# Varying an antibody Fv against the toxin CcdB

The target was the toxin CcdB from Providencia: MQYHLYLNRGDRIRYPYLLDIQSDIIDMLNTRLVIPLYDSKLVQKPLPERLNPIIYIDTHAFILMTHQMASVPLSVLGKKVIHIKNEREKIKQAIDLLIDGF

The starting binder was an antibody Fv: VH: QVQLQQSGPRLVRPSQTLSLTCAISGDSITNELSNWSWIRQSPSRGLEWLGRTNFSLGPVNDYAVSVKSRITVNPDTSRNQFTLQLNSVTPEDTALYYCARLGPENDGDGKMLDYWGQGTLVTVSS VL: QSALTQPASVSGSPGQSITISCTGTSSDVNLGVELSWYQQHPDKAPKVLLYEVSKRLSGVSSRFSGSKSGNTASLTISGLQAEDQADYHCSSLSWVLGVVFGGGTKLTVL

Here is the predicted structure of the unmutated complex.
């Protein structure tokens, strides 16, 4: 489901969560378009804030790795963790920046 | 049935490179649900994860901080295998080396080291 | 400096129950969905017993059970048998540290 975080069943070392950004109208495919979250503690050099905003899960800070957007099989999406409500606008702005430059 | 078969030399001199190979059968190295790891075991340090390779979101290699400056894990997709190279070894690198798969292929979310190679005892001495 | 702490050894007599603890020493270590337990006999590779704290892999005896409370996970072996004599390891994933292991526990069956 769009704007939901899923536990990453693929590579959970470094990338614990996947954010589903695919429209819910497009639900007939065996894949979803996702953006991985990266633990902010692993960042050695600051990333661009607009492209790679911080997303909080409880008290933990994660980086939205917008430029690593990928299509994954449904089997890679684990347990649904949370519905992102309050940070949708900054996620949308990161995607718009990547795709359209605005 | 997944099987991991290890190969490589058992004696390495100090300052040389330790090199081991893990051949995979019954699964693909590019399986999106699988992480392919090297782990070593010694009496003084116990089990120690060294690094991994996976293809979940494209090819990724990742290493433990303790060995990060000296280690390379190389996938070979054409041979369905992956290698460990550990540079500049010392006697403290003497250990039993395992390759292992990290991943469930079940309905659960938990990751586990479900398949292990047979182990290779590597001695680093002059 | 292990992120997971286990006792070095435990012992028990046949038929008894024993418990092996695994305590997280860092907030970076998850003792929930990421926790697994391994049995290792001499000269053999480790073999997974439990994952997700308490889920048994198919073919693992129901004598092996797992639980957690706070920062401590526990492996319990009931009806202890001679073949249970082995090393036992706990493991977890840390998004920061990668795969982490406890120091291991040697179980002796008297």
């Amino acid at each position: 489901m769009q704007y939901h975080l899923y536990l990453n069943r693929g590579d959970r070392i470094r990338y614990p969560y996947l954010l589903d950004i695919q429209s819910d109208i497009i639900d007939m495919l065996n894949t979803r378009l996702v953006i991985p979250l990266y633990d902010s503690k692993l960042v050695q050099k600051p990333l661009p804030e607009r492209l790679n905003p911080i997303i909080y899960i409880d008290t933990h800070a994660f980086i939205l790795m917008t430029h690593q957007m990928a299509s994954v099989p449904l089997s890679v999406l684990g347990k649904k963790v949370i519905h992102i409500k309050n940070e949708r606008e900054k996620i949308k702005q990161a995607i718009d920046l990547l795709i359209d430059g605005f | 049935q997944v099987q991991l078969q290890q190969s490589g030399p058992r004696l390495v001199r100090p300052s040389q490179t330790l090199s081991l190979t893990c051949a995979i059968s019954g699964d693909s190295i590019t399986n999106e649900l699988s992480n392919w790891s090297w782990i070593r075991q010694s009496p003084s340090r116990g089990l120690e994860w060294l690094g991994r390779t996976n293809f979940s979101l494209g090819p990724v290699n990742d290493y433990a901080v303790s060995v990060k400056s000296r280690i390379t894990v190389n996938p070979d997709t054409s041979r369905n295998q992956f290698t460990l190279q550990l540079n500049s070894v010392t006697p403290e690198d003497t250990a039993l080396y395992y390759c292992a798969r990290l991943g469930p292929e079940n309905d659960g979310d938990g990751k586990m080291l479900d398949y292990w190679g047979q182990g290779t005892l590597v001695t680093v001495s002059s | 400096q292990s992120a997971l702490t286990q006792p070095a050894s435990v012992s028990g007599s046949p038929g008894q129950s024993i418990t092996i603890s695994c305590t997280g020493t860092s907030s970076d270590v998850n003792l929930g969905v990421e926790l697994s337990w391994y049995q290792q006999h001499p000269d053999k590779a480790p073999k997974v017993l439990l994952y997700e704290v308490s889920k048994r892999l198919s073919g693992v005896s129901s004598r092996f059970s797992g639980s957690k409370s706070g920062n401590t996970a526990s492996l319990t072996i009931s009806g202890l048998q001679a073949e249970d004599q082995a090393d036992y390891h706990c493991s977890s994933l840390s998004w920061v540290l990668g795969v982490v292991f406890g120091g291991g526990t040697k179980l002796t069956v008297l």

Heavy-chain residues carry the prefix H:, light-chain residues L:, and target residues none. Numbering is sequential along each chain and follows no antibody scheme.

The site centred on a highly charged loop running from R9 to P16, in which acidic D11 and nonpolar I13 lay among R9, R12 and R14. Around it were the strand residues L7, D39 and P73 and the helical residues K41, L42, S75 and V76.

However plausible, the structures and binding effects described here were computed, not measured. Each variant was made from, and compared with, the best design so far, called the template.

## L:D28→S

In CDR-L1 of the starting design, L:D28 formed a salt bridge with K41. With serine there, the Fv was predicted to bind far more weakly. The variant could not be placed reliably on the target, but a short, neutral serine would presumably have forfeited the attraction to the lysine.

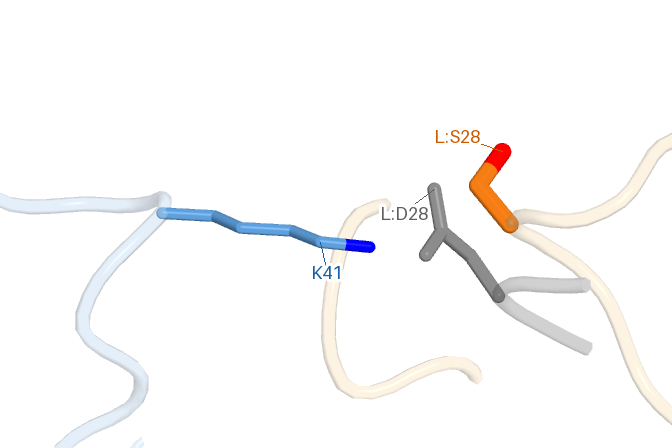
L:D28→S is overlaid on the template's pose near K41, with the old side chain gray, the new one orange and the target blue. Only one of the repeated predictions is pictured each time, with dashes for its possible hydrogen bonds; only those that persist from model to model count as bonds in the text.

## H:N35→R

H:N35, in CDR-H1, hydrogen-bonded to the backbone of G10. Replacing it with arginine was predicted to destabilize the complex severely. No dependable structure emerged; arginine may simply have been too long for a position so near the target's backbone.

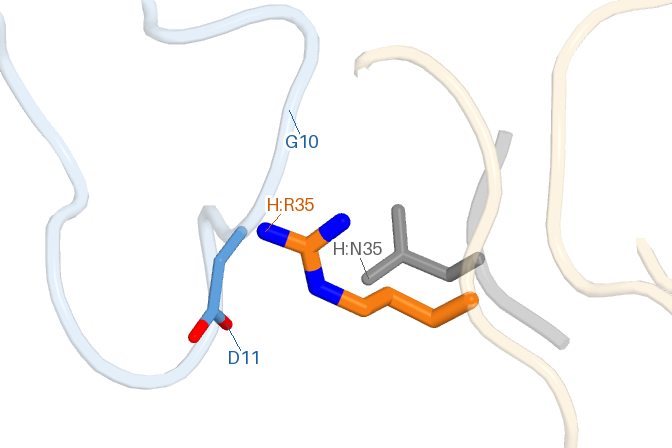
H:N35→R is shown with G10 and D11.

## H:L33→H

Nearby in CDR-H1, H:L33 rested against R9, S75 and V76. The histidine variant was far inferior by the score, and its binding geometry was uncertain. A flat, polar ring probably matched this patch less well than a branched hydrocarbon.

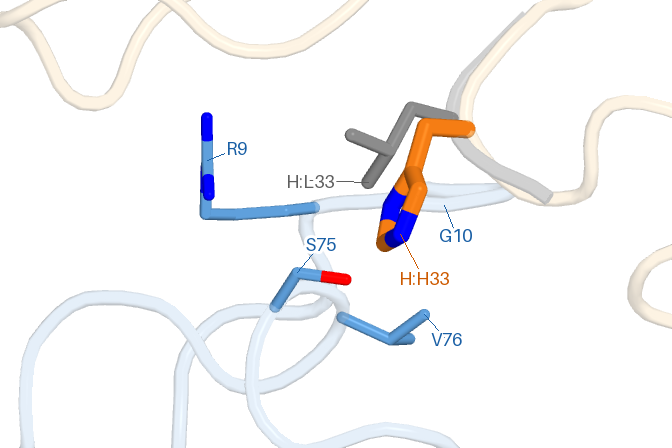
H:L33→H is overlaid on the template's pose among R9, G10, S75 and V76.

## L:W95→T

L:W95, in CDR-L3, lay against P16, Y17 and F62, while its backbone hydrogen-bonded to R14. Threonine was predicted to improve binding, and this variant became the template.

L:T95 kept the backbone bond and the P16 contact, gave up Y17 and F62, and now touched and hydrogen-bonded to D39. Elsewhere, H:R52 lost its bond to the I13 backbone. A well-placed hydroxyl was apparently worth more here than a broad aromatic surface.

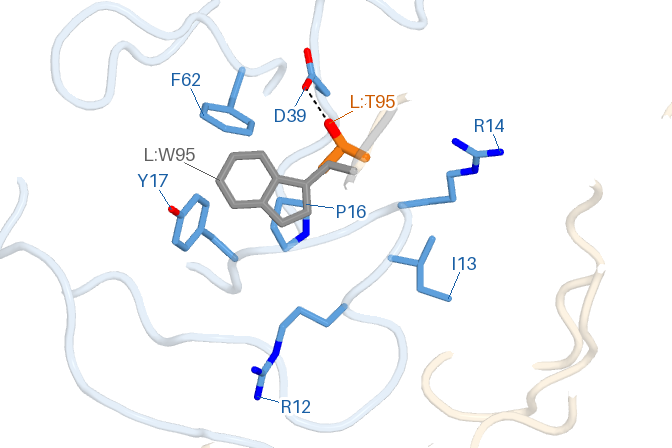
L:W95→T is shown with R14, P16, Y17, D39 and F62.

## H:G110→M

H:G110, in CDR-H3, only grazed R12. Methionine in its place was predicted to impair binding. The larger residue engaged R12 no better, and although H:D109 gained a salt bridge with R9, H:K111 lost its contact with R12 and L:V33 its contact with L7. The added bulk seemed to disturb its neighbours while contributing little itself.

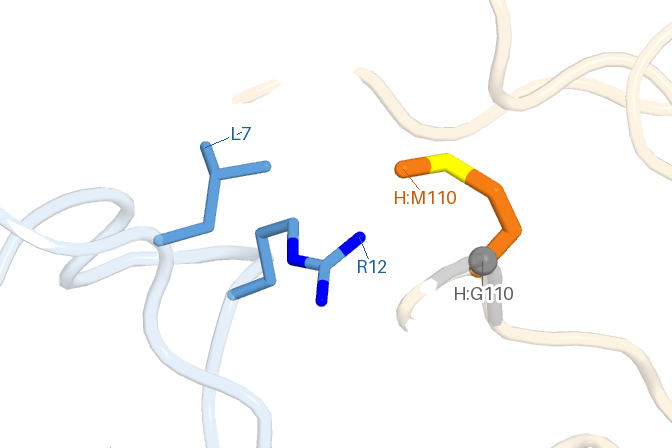
H:G110→M is shown with L7 and R12.

## H:R52→I and L:E34→W

This variant put isoleucine at H:R52 in CDR-H2 and tryptophan at L:E34 in CDR-L1. The arginine had formed a salt bridge with D11, touched I13 and sat near the like-charged R14; the glutamate had formed a salt bridge with R12. The variant was predicted to bind more weakly.

H:I52 still touched I13 and L:W34 lay against R12, but neither could pair charges. A new bridge from H:D109 to R12 apparently did not compensate, and the cost could not be divided between the replacements.

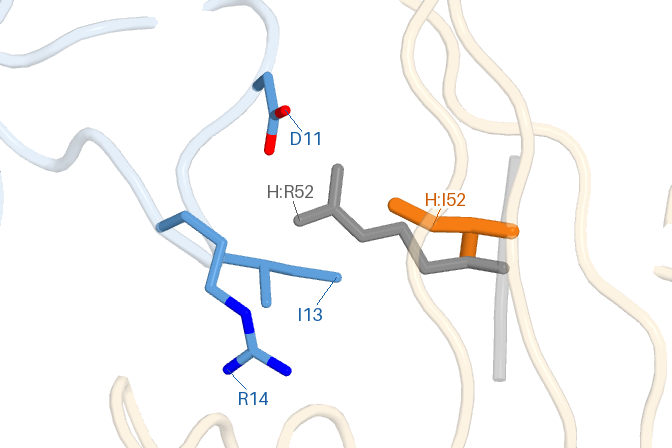
H:R52→I is shown with D11, I13 and R14.

## L:G98→T

L:G98, in CDR-L3, made only glancing contact with I13 and R14. Threonine was predicted to impair binding greatly, leaving no trustworthy arrangement to inspect. Glycine fits tight spaces and adopts backbone angles that a β-branched residue resists, and either property may have mattered.

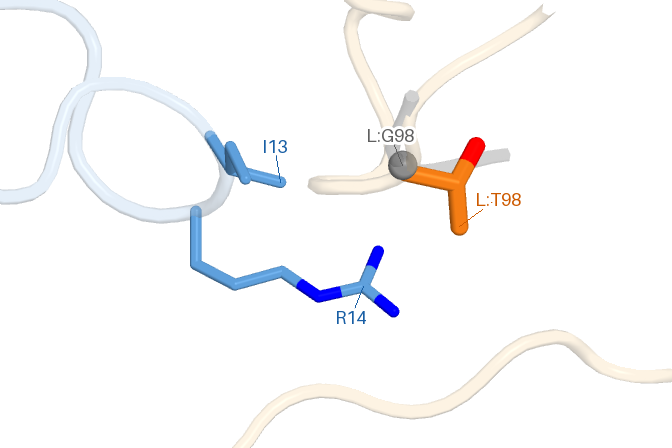
L:G98→T is overlaid on the template's pose beside I13 and R14.

## L:V96→R

Also in CDR-L3, L:V96 touched K41 and hydrogen-bonded through its backbone to R14. The arginine variant was superior by the score and was carried forward.

L:R96 exchanged those contacts for packing against L42, while L:T95 stopped packing against D39. No new salt bridge appeared, so the benefit probably came from the side chain's reach more than its charge.

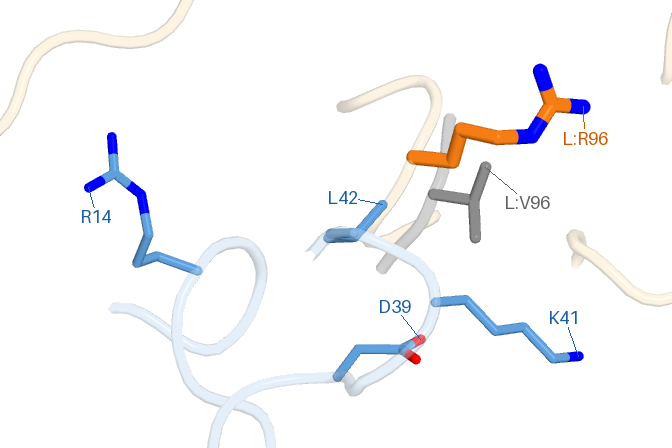
L:V96→R is shown with R14, D39, K41 and L42.

## H:E32→D

H:E32, in CDR-H1, leaned on P73. Shortening it to aspartate was predicted to destabilize the complex. H:D32 merely brushed G10, P73 and V76, while H:L33 lost contact with S75 and H:S56 lost its bond to the D11 backbone. With charge unchanged, the missing methylene was the likely cause.

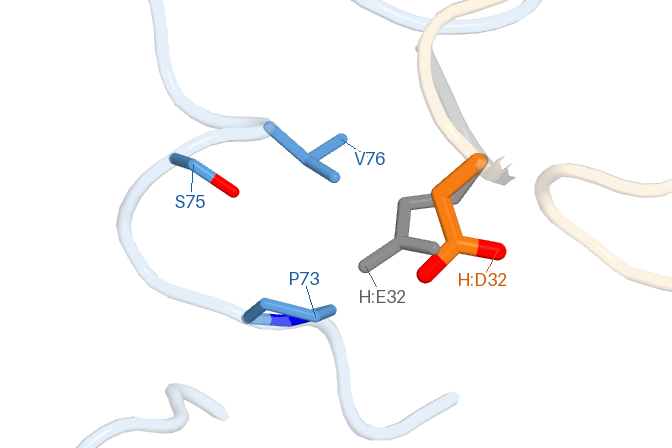
H:E32→D is shown with P73, S75 and V76.

## H:S56→T and L:E34→R

Threonine replaced H:S56 of CDR-H2, which touched G10 and D11 and bonded to the D11 backbone, and arginine replaced L:E34, the partner of R12. Together they were predicted to weaken binding sharply.

The modelled complex was too uncertain to interpret. Placing a positive charge opposite R12 was a plausible cause, although the threonine was never tested alone.

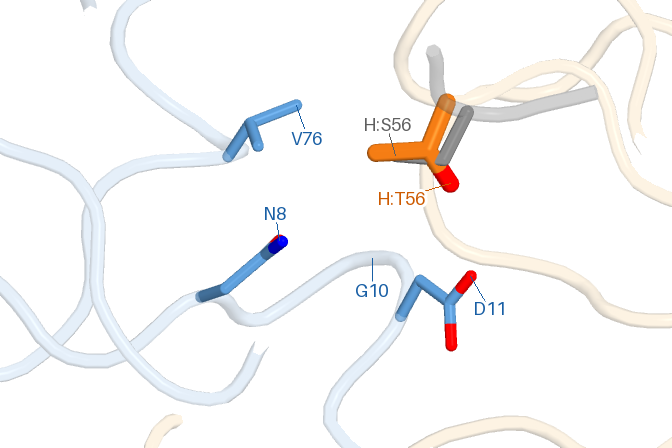
H:S56→T is shown with N8, G10, D11 and V76.

## L:L93→I

L:L93, in CDR-L3, made a hydrophobic contact with I13. Its isomer, isoleucine, was inferior by the score. The new side chain still touched I13, so the contacts did not explain the difference.

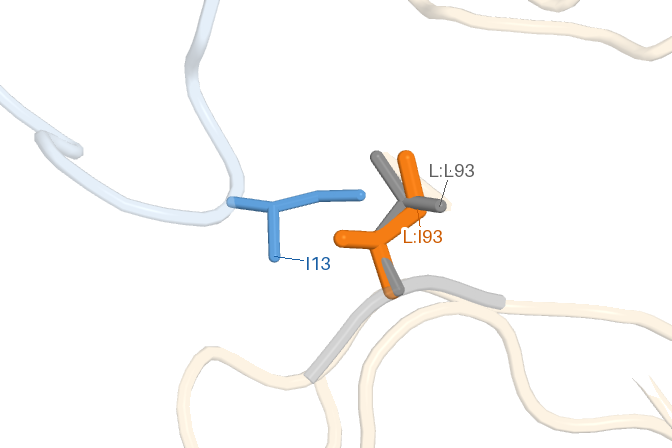
L:L93→I is shown with I13.

## L:T95→V

L:T95 touched P16 and hydrogen-bonded to D39. Valine, similar in shape but with a methyl in place of the hydroxyl, was predicted to impair binding. L:V95 sat against D39 and L42 without the hydrogen bond or the P16 contact. This suggested that threonine's advantage over tryptophan involved its hydroxyl and was not just a matter of size.

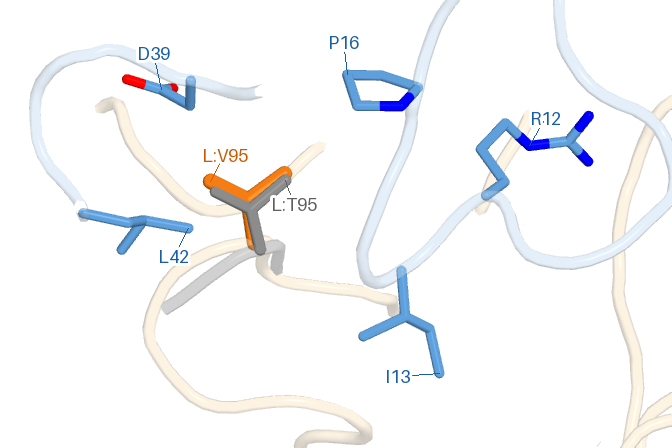
L:T95→V is shown with P16, D39 and L42.

## H:N54→S and H:N106→R

Serine replaced H:N54 of CDR-H2, which hydrogen-bonded to D11, and arginine replaced H:N106 of CDR-H3, which now only skimmed R9. This variant was predicted to bind more weakly.

H:S54 touched D11 without bonding to it, and H:R106 found no lasting partner on the target. The lost bond, the extra positive charge near R9, or both could have been responsible.

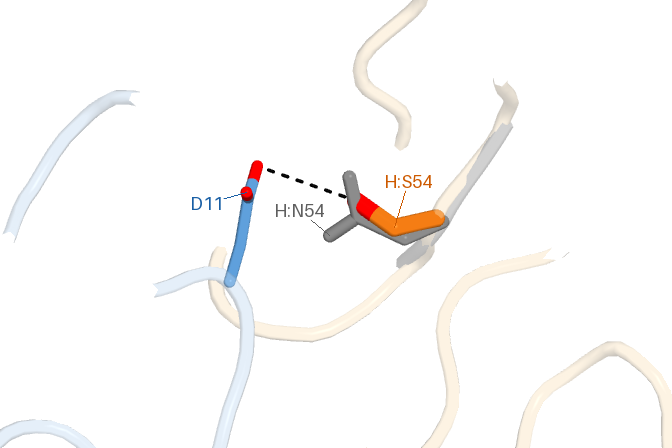
H:N54→S is shown with D11.

## L:E34→D

L:E34 lay against R12 and paired with its charge. Aspartate was predicted to stabilize the complex, and it joined the template.

L:D34 kept the salt bridge with less packing, while H:D109 shifted its packing from K79 to R9. The shorter acid may have held R12 in a more favorable position, or had less flexibility to lose on binding.

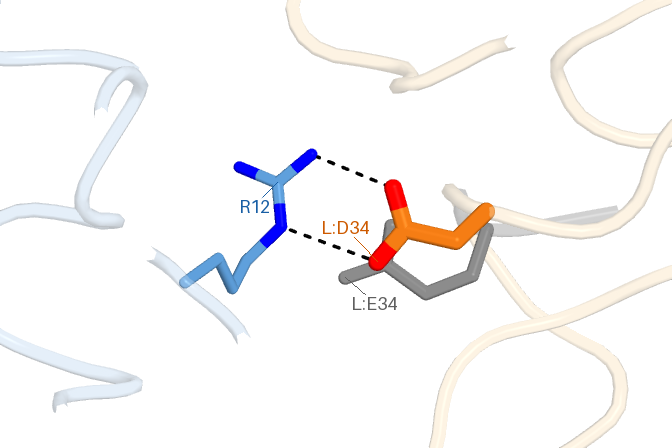
L:E34→D is shown with R12.

## L:R96→Y

L:R96 rested on L42. Tyrosine left predicted binding essentially unchanged, so the template kept arginine. L:Y96 reached L42 too, supporting the idea that this position rewarded a large side chain and did not require a charge.

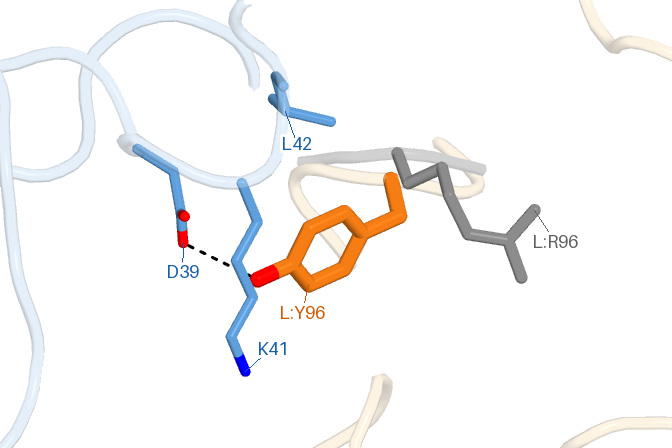
L:R96→Y is shown with D39, K41 and L42.

## H:N35→D and H:P104→Q

Aspartate replaced H:N35, by now only loosely in contact with G10 and D11, and glutamine replaced H:P104 of CDR-H3, which touched R9. The variant was predicted to bind more tightly and became the template.

H:Q104 still touched R9, the backbone of H:E105 gained a hydrogen bond to R9, H:E32 reached V76, and H:D109 regained K79. Against this, H:D35 sat near the like-charged D11, and H:N54 and H:S56 lost their hydrogen bonds to that residue. Removing proline may have let CDR-H3 settle around R9, but neither replacement could be credited alone.

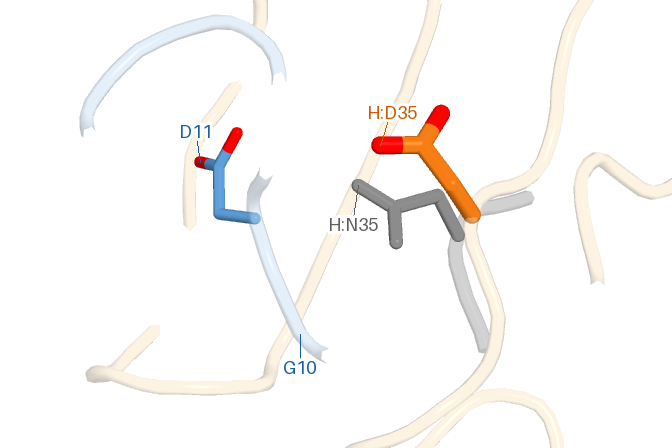
H:N35→D is shown with G10 and D11.

## H:R52→V

H:R52 still paired with D11, touched I13 and lay near R14. The valine variant was inferior by the score. H:V52 made no persistent contact with the target, although H:N54 and H:S56 recovered their bonds to D11. As with the earlier isoleucine, losing the salt bridge probably cost more than relieving any repulsion from R14 returned.

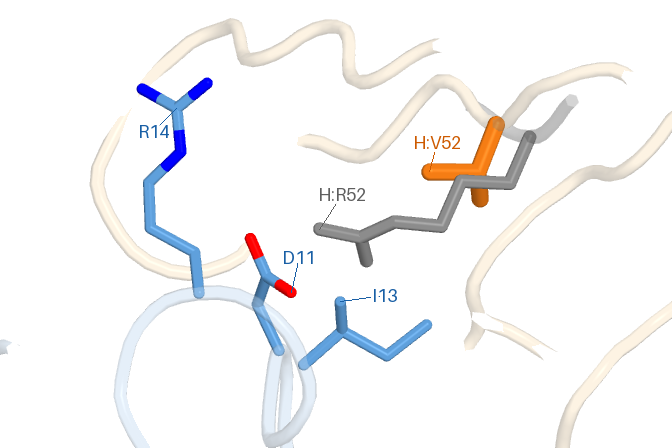
H:R52→V is shown with D11, I13 and R14.

## L:D34→Y

In this template, L:D34 both packed against R12 and formed a salt bridge with it. Tyrosine was predicted to destabilize the complex greatly. L:Y34 kept the packing without the bridge, and contacts from H:K111 to R9, L:L93 to R12 and L:T95 to D39 loosened. Lost charge and added bulk probably both contributed.

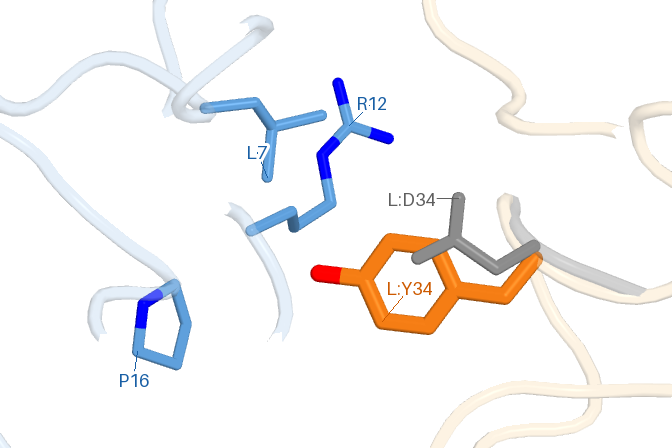
L:D34→Y is shown with L7, R12 and P16.

## The resulting design

The best design overall was: VH: QVQLQQSGPRLVRPSQTLSLTCAISGDSITNELSDWSWIRQSPSRGLEWLGRTNFSLGPVNDYAVSVKSRITVNPDTSRNQFTLQLNSVTPEDTALYYCARLGQENDGDGKMLDYWGQGTLVTVSS VL: QSALTQPASVSGSPGQSITISCTGTSSDVNLGVDLSWYQQHPDKAPKVLLYEVSKRLSGVSSRFSGSKSGNTASLTISGLQAEDQADYHCSSLSTRLGVVFGGGTKLTVL

It carried H:N35→D, H:P104→Q, L:E34→D, L:W95→T and L:V96→R. It was predicted to bind far more tightly than the start, and its interface was modelled with confidence.

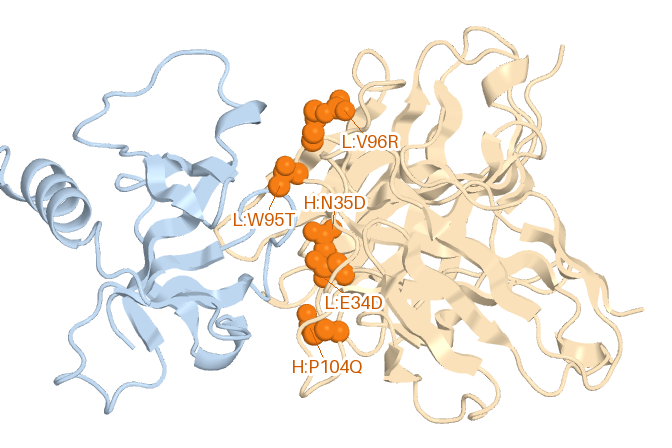
The whole final complex is shown with the target pale blue, the binder pale orange and the side chains that differ from the start as orange spheres.

## What this target wanted from a binder

The predictions favored matching the charges of the central loop, with a short acid at L:34 for R12 and arginine at H:52 for D11. H:D62 paired with R14, and CDR-H3 held R9 largely through backbone hydrogen bonds. H:D35 and H:Q104 were favored as a pair.

Around the loop, they favored a small hydroxyl-bearing residue at L:95 for D39, a side chain at L:96 long enough to reach L42, leucines at H:33 and L:93, and glutamate's length at H:32. Aspartate was strongly preferred to serine at L:28, although its bridge to K41 was not among the final contacts.

The predictions argued against aromatic or positive residues at L:34, nonpolar ones at H:52, arginine at H:35, and added bulk at the glycines H:110 and L:98, where light contact with the target did not mean that a larger side chain would help.